Side-chain recognition between a minibinder and a DUF4440 domain-containing protein

A surface that mixes aromatic rings with charged side chains poses a double problem: a partner must cover the nonpolar area while compensating any charges it takes out of water. The site studied here, on a DUF4440 domain-containing protein from Pseudonocardiaceae, placed tryptophan, phenylalanine and proline beside several arginines. All structures and binding outcomes below were computed from models, and none was measured.

Target sequence: MDTDLLRQLNADIWHPFRLAYSKLDAAAFLELHAPELIRAGGPATQVSGFAEYSGQIEKWFTDLADRGSSVTISFRFVERIAANDLASERGIFQIVSRRADGDERTFYGRFHTYARRTDGRWRICSDYDTDERSATLEEEFLAAADVNDVEAFSAQVIARV

Starting 63-residue minibinder: MAKEEVLEAYKKIKSPKLKERLELFIDYYLDVDLEDLTDEDVEDVKIFYDEDTDSLTILYGMD

Co-folded model of the target and the binder:
Amino acid sequence: MDTDLLRQLNADIWHPFRLAYSKLDAAAFLELHAPELIRAGGPATQVSGFAEYSGQIEKWFTDLADRGSSVTISFRFVERIAANDLASERGIFQIVSRRADGDERTFYGRFHTYARRTDGRWRICSDYDTDERSATLEEEFLAAADVNDVEAFSAQVIARV
Amino acid sequence: MAKEEVLEAYKKIKSPKLKERLELFIDYYLDVDLEDLTDEDVEDVKIFYDEDTDSLTILYGMD
């Protein structure tokens, strides 16, 4: 595994992803996605292209902002595969949502993304999530590799007799 | 939609997993507890439950 590619994916996708959520910045968030996006999953169990997903994100972020609510997201990885201009990454996300009255809820889910690098920039072209209410997801999140732990997925050549 | 239509759909759902998905949608996207749901919360949402196929459809953010 080329860990420089994982650092680029962090810089182009995962760190801006977290930042856009924390700012409720729909334009910044949607810019991380390719126009050929296929988005599937979530509680609504929808399959959406870029235009449909844009509408969902714009409405959601607007509604949260109007209520004075906040949301943060953290990613940890079970598998990160990147070569050349293609990547497949999966893991567990943690979302912490806080209402204006201080009520805080934590959500976990499994994700799997495919990304493509075009003109030197990585963008998400497929995003799928499931199991947003699994009882074991918190433990799985804590056991998964932090986004900055790119060495967890270093390729090694294993010689056999 | 009106909140009574959402609550009626919720009551009709047979699958515990589908009930949980609707609860999660309301909590996560609508940012409200089910018992505190208002007509305003669901005005722009479409929720359909088909009893014959035990299937749930939720449309959110679709203009």

The binder laid its second helix across target Pro43, Trp60 and Phe107, with an acidic loop and its second strand contacting neighbouring surface. Each design was made from, and compared with, the best sequence so far, called the parent sequence.

1. L24Y+Y29K changed two residues of the binder's second helix. Leu24 had rested on target Pro43, Phe107 and Arg133, and Tyr29 on Pro43 and Trp60. The design ranked better and became the parent sequence. Tyr24 kept the leucine's partners, while Lys29 left Pro43, lay against Trp60 and hydrogen-bonded to it through the backbone. Binder Arg21 and Phe25 now reached Pro43, although some hydrogen bonds elsewhere were lost. A better fit around the proline may have helped, but neither mutation could be credited alone.

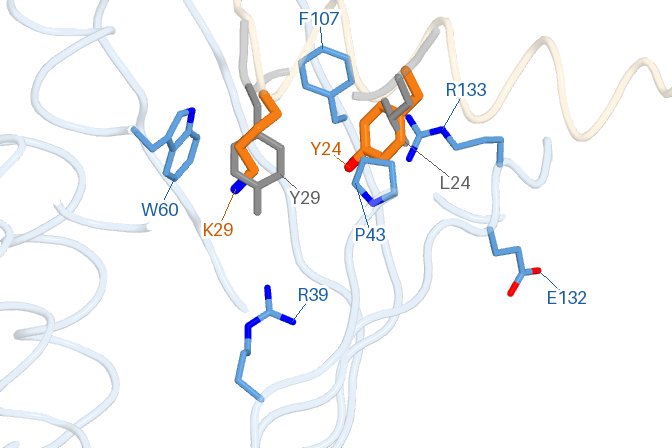
L24Y+Y29K near target Pro43, Trp60, Phe107 and Arg133, with old side chains gray, new ones orange and target residues blue. The close-ups each come from a single predicted structure, whose polar contacts are dashed; the text counts only contacts that most of the models share.

2. D27S replaced a helix aspartate that formed salt bridges with target Arg99 and Arg105 and touched Phe107. The design was predicted to bind far worse. No reliable model of the complex emerged, but a neutral serine presumably could not replace a carboxylate between two arginines.

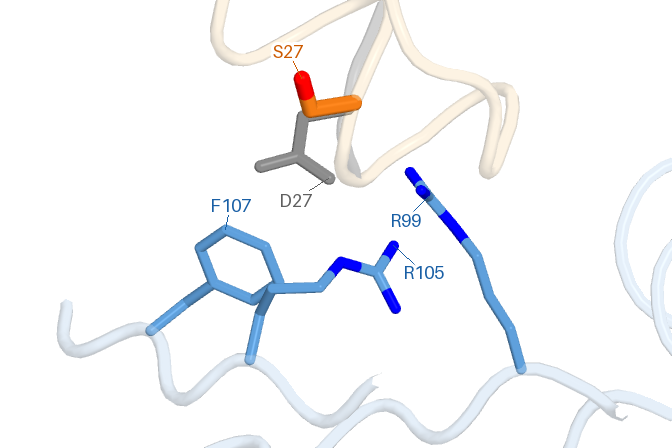
D27S laid onto the parent pose, with target Arg99, Arg105 and Phe107.

3. D27S+V32T combined the same mutation with one at binder Val32, a loop residue that only grazed target Arg99. This pair ranked worse than the parent sequence. Ser27 hydrogen-bonded to Arg105 and still touched Phe107, but both of the aspartate's salt bridges were gone. A new bridge from binder Asp33 to Arg105 apparently did not make up for them.

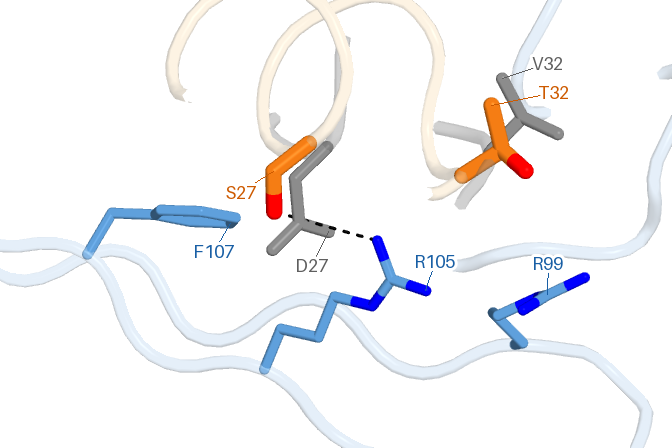
D27S+V32T with target Arg99, Arg105 and Phe107.

4. K29M put methionine in place of the helix lysine lying against target Trp60. The result was expected to be a weaker binder. Met29 retained Trp60 and also reached target Pro43, while binder Arg21 lost its packing and hydrogen bond there. The nonpolar side chain may have competed with Arg21 for the proline.

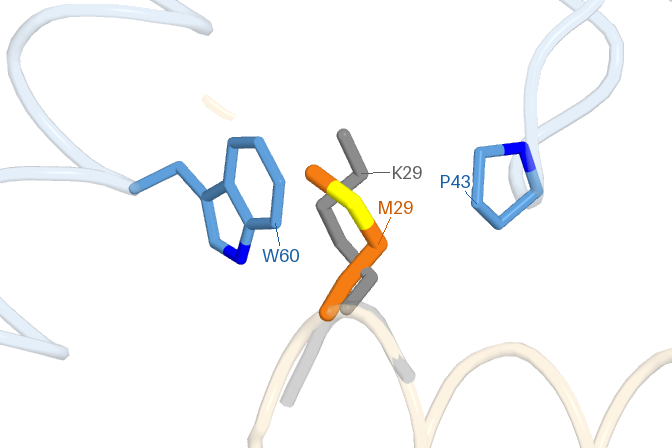
K29M with target Pro43 and Trp60.

5. Y28K+V32T altered the peripheral Val32 together with binder Tyr28, whose ring extended from the helix to target Trp60, Ile95 and Phe107. The combination was predicted to be strongly deleterious, and the binder could not be placed with confidence. Exchanging a ring for a charge in a nonpolar pocket was a plausible cause, although Y28K was not tested alone.

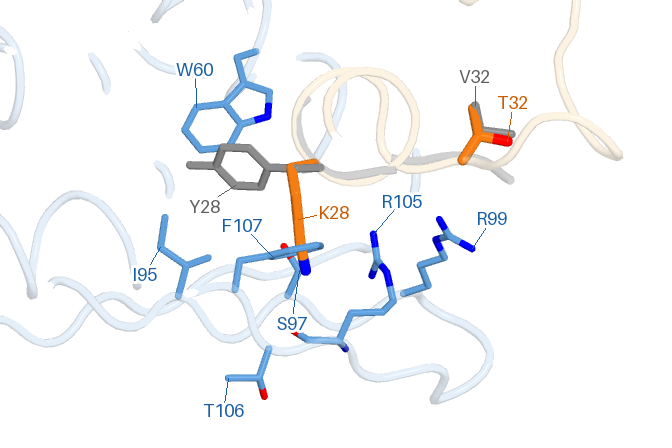
Y28K+V32T laid onto the parent pose, with target Trp60, Ile95, Arg99 and Phe107.

6. D27A+D44E removed the carboxylate facing target Arg99 and Arg105 and lengthened binder Asp44, a loop residue paired with target Lys59. The design ranked far worse and gave no dependable pose. Loss of charge at position 27 would fit the serine designs, leaving the effect of Glu44 unknown.

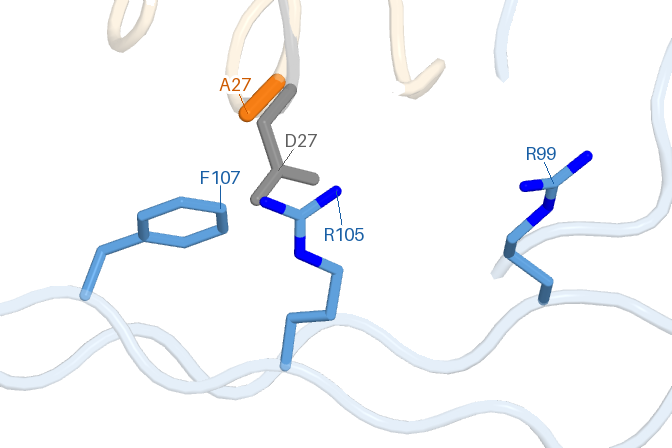
D27A with target Arg99, Arg105 and Phe107.

7. D44G deleted the loop side chain that lay against target Lys59 and formed a salt bridge with it. The mutation was predicted to be beneficial and joined L24Y+Y29K in the parent sequence. Gly44 made no persistent contact, but the backbones of binder Glu43 and Leu30 gained hydrogen bonds to target Lys59 and Arg67, respectively. Exposed salt bridges often contribute little, and glycine's flexibility may have let the loop settle more favourably.

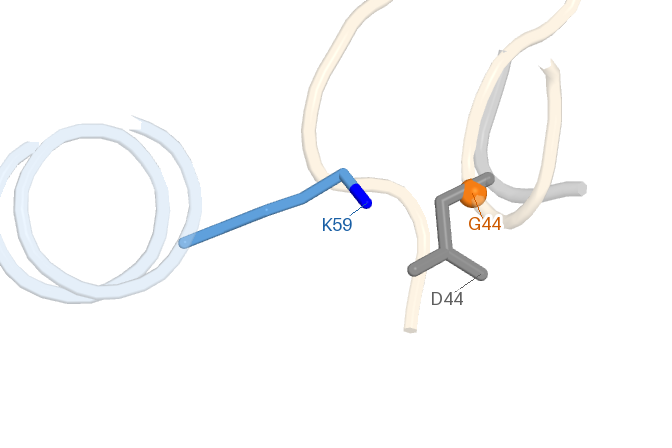
D44G with target Lys59.

8. K29I introduced a branched, nonpolar residue where the helix lysine met target Trp60. It was predicted to bind worse. Ile29 added contact with target Pro43, while binder Arg21 lost its hydrogen bond to that residue and binder Ile58 lost those to target Thr45. Tyrosine, methionine and isoleucine at position 29 had all touched Pro43 with the Arg21 bond absent, which suggested crowding.

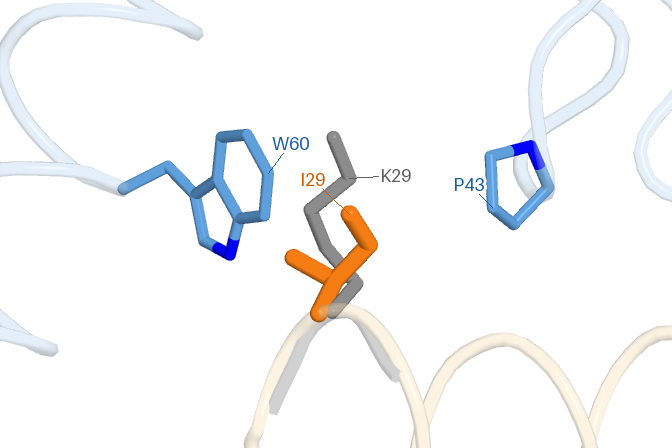
K29I with target Pro43 and Trp60.

9. D33E+Y60L changed binder Asp33, a loop residue paired with target Arg99 near Asp103, and binder Tyr60 in the second strand. The tyrosine had packed against target Gln56, Lys59 and Trp60 and hydrogen-bonded to the Trp60 backbone. This design was expected to be a much weaker binder. Glu33 preserved the aspartate's contacts, whereas Leu60 touched target Ala44 and Gln56 but missed Lys59 and Trp60. The contacts pointed toward position 60 without isolating it.

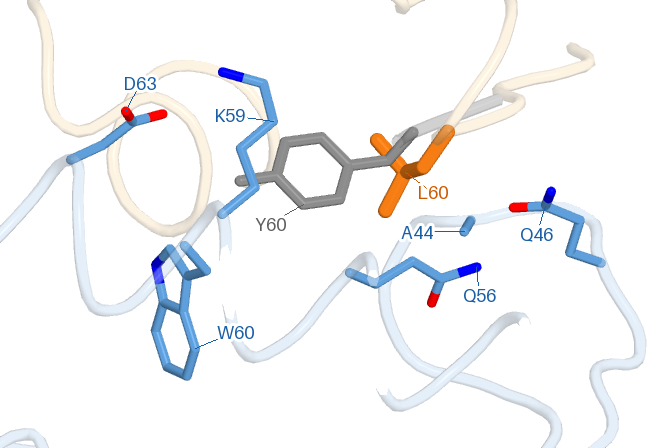
Y60L with target Ala44, Gln56, Lys59 and Trp60.

10. D31E lengthened the loop aspartate just after the helix, which bridged target Arg99 and Arg105, hydrogen-bonded to Ser69 and touched Leu64 and Arg67. The design ranked far worse. Glu31 gained a salt bridge to target Arg67 and a hydrogen bond to Ser97, but gave up both original bridges, and binder residues 27, 29 and 30 lost backbone hydrogen bonds. The placement of the charge seemed to matter more than the added contacts.

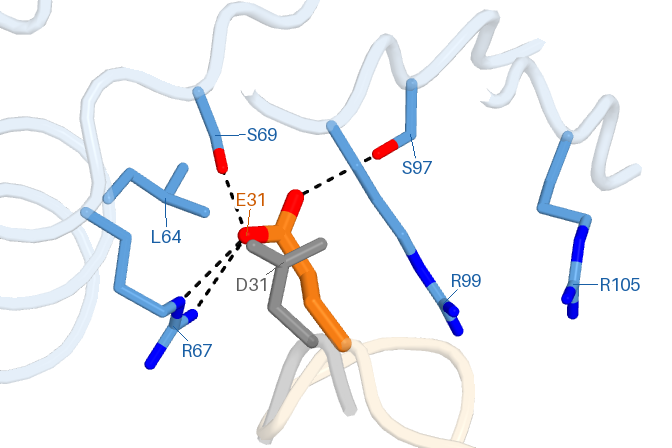
D31E with target Arg67, Ser69, Ser97, Arg99 and Arg105.

11. D33L+E43S neutralized two acids in the binder's loop: Asp33, paired with target Arg99, and Glu43, whose backbone bonded to target Lys59. Binding was predicted to be far worse, with no trustworthy pose to inspect. Weaker attraction to this basic surface was a reasonable explanation, but the two mutations could not be separated.

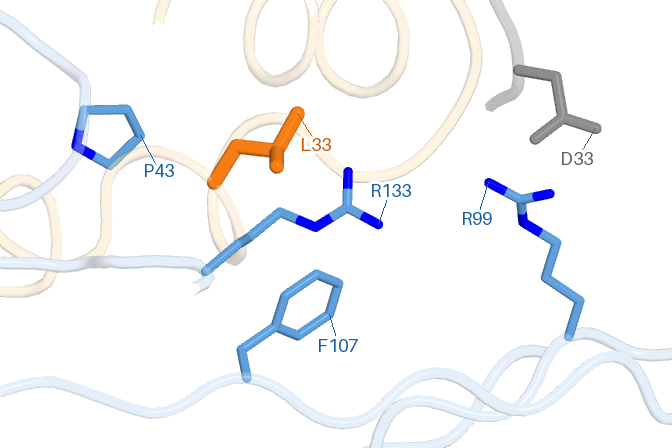
D33L laid onto the parent pose, with target Pro43, Arg99, Phe107 and Arg133.

12. Y60Q substituted a flexible amide for the strand tyrosine spanning target Gln56, Lys59 and Trp60. The mutation was predicted to be highly deleterious. Gln60 kept the Gln56 contact and a backbone hydrogen bond to target Gln46 but, like leucine, lost Lys59 and Trp60. Binder Glu43 again released Lys59. Both results suggested a need for the reach of the tyrosine ring and its hydroxyl.

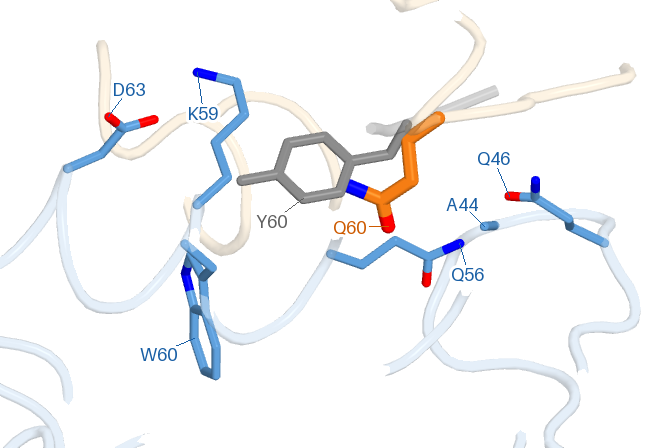
Y60Q with target Gln46, Gln56, Lys59 and Trp60.

13. V32T alone placed a hydroxyl on the loop residue that brushed target Arg67 and Arg99. It was predicted to be about neutral and was not retained. Thr32 made a backbone hydrogen bond to Arg99, and its valine-like shape probably suited this marginal position. That made Y28K the likelier source of the loss in design 5.

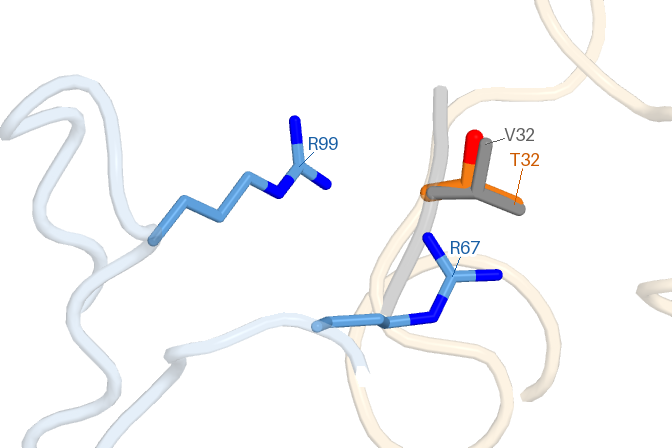
V32T with target Arg67 and Arg99.

14. F25Y added a hydroxyl to the helix phenylalanine resting on target Pro43. The design ranked far below the parent sequence. Tyr25 still touched Pro43, so its own target contacts did not explain the result. Binder Ile58 lost its hydrogen bonds to target Thr45, hinting that the hydroxyl disturbed the second strand.

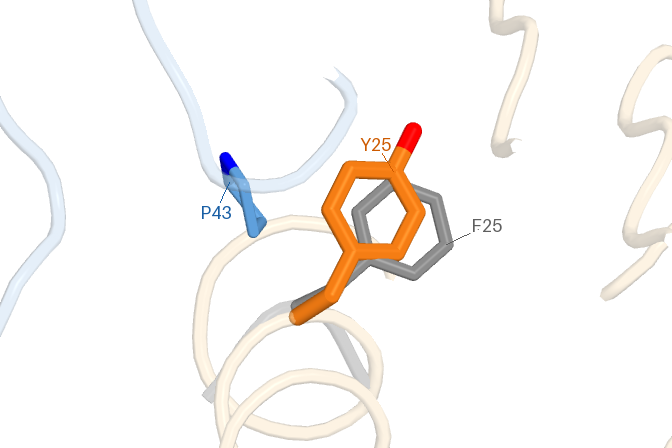
F25Y with target Pro43.

15. R21P+D27F replaced two helix residues: Arg21, which hydrogen-bonded to the backbone of target Pro43 and Ala44, and Asp27, the partner of target Arg99 and Arg105. A much weaker binder was expected, and its position on the target was uncertain. Either mutation could have been responsible, since proline cannot donate hydrogen bonds and may distort a helix, while phenylalanine cannot form salt bridges.

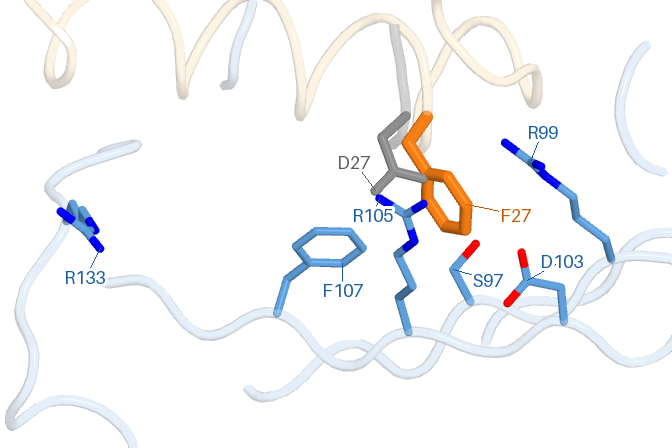
D27F with target Arg99, Arg105 and Phe107.

16. Y28M+D31V exchanged the helix ring against target Trp60, Ile95 and Phe107 and the loop carboxylate held by target Ser69, Arg99 and Arg105. The pair was predicted to bind far worse. Met28 kept Trp60 and Phe107 but traded Ile95 for Pro43, and Val31 merely packed against target Leu64 and Arg99. Poorer filling of the pocket and lost charge pairing may both have contributed.

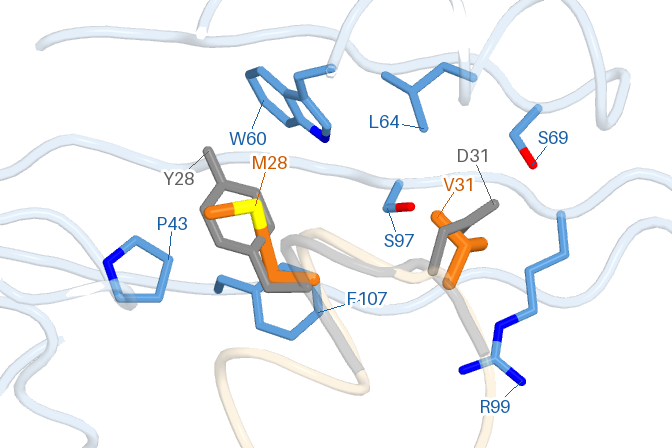
Y28M+D31V with target Pro43, Trp60, Leu64, Arg99 and Phe107.

17. D31V alone placed a nonpolar side chain where the loop aspartate met target Ser69, Arg99 and Arg105. It also ranked far worse. Val31 touched Leu64 and Arg99 without polar bonds, and a new salt bridge from binder Asp33 to Arg105 did not rescue it. Together with D31E, this implied that position 31 needed both a negative charge and a short side chain.

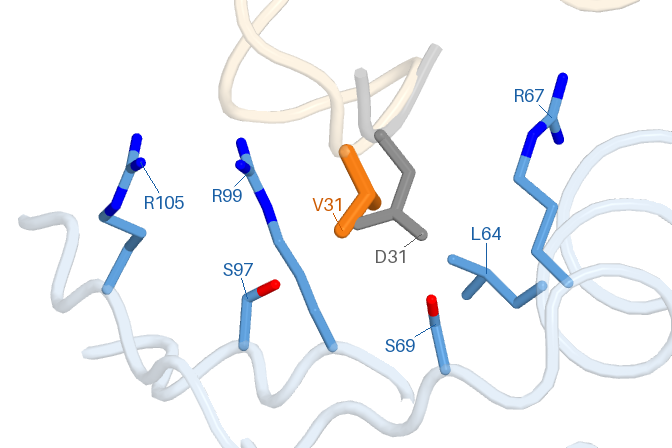
D31V with target Leu64, Ser69, Arg99 and Arg105.

The best sequence was design 7, carrying L24Y+Y29K+D44G. It was predicted to bind far better than the starting design, with a confidently modelled interface.

Final sequence: MAKEEVLEAYKKIKSPKLKERLEYFIDYKLDVDLEDLTDEDVEGVKIFYDEDTDSLTILYGMD

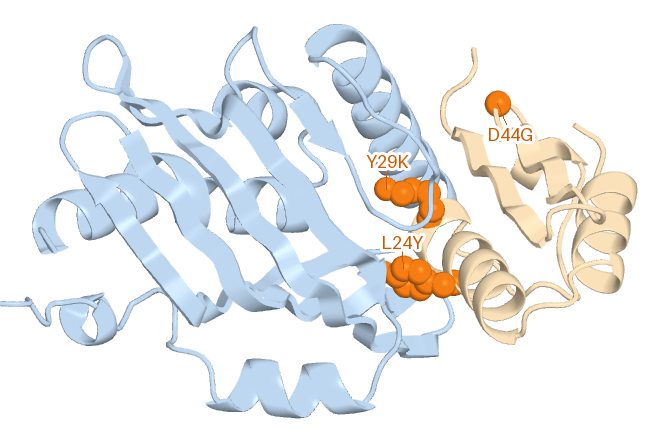
The final complex, with the target pale blue, the binder pale orange and the side chains changed by L24Y+Y29K+D44G as orange spheres.

The predictions favoured a binder with aspartates at positions 27 and 31, both facing target Arg99 and Arg105, probably supported by an acid at 33. They also favoured aromatic residues: binder Tyr28 against target Trp60, Ile95 and Phe107, binder Tyr60 across target Gln56, Lys59 and Trp60, and binder Phe25 on target Pro43. Tyr24 was favoured jointly with Lys29, and glycine was preferred to aspartate at loop position 44. Hydrogen bonds from binder Arg21 and the Ile58 backbone to the target's Pro43 to Thr45 loop completed the modelled interface. The changes to avoid, by these predictions, were neutralizing Asp27 or Asp31, lengthening Asp31, removing the ring at 60 and probably at 28, adding a hydroxyl at 25, and placing methionine or isoleucine at 29.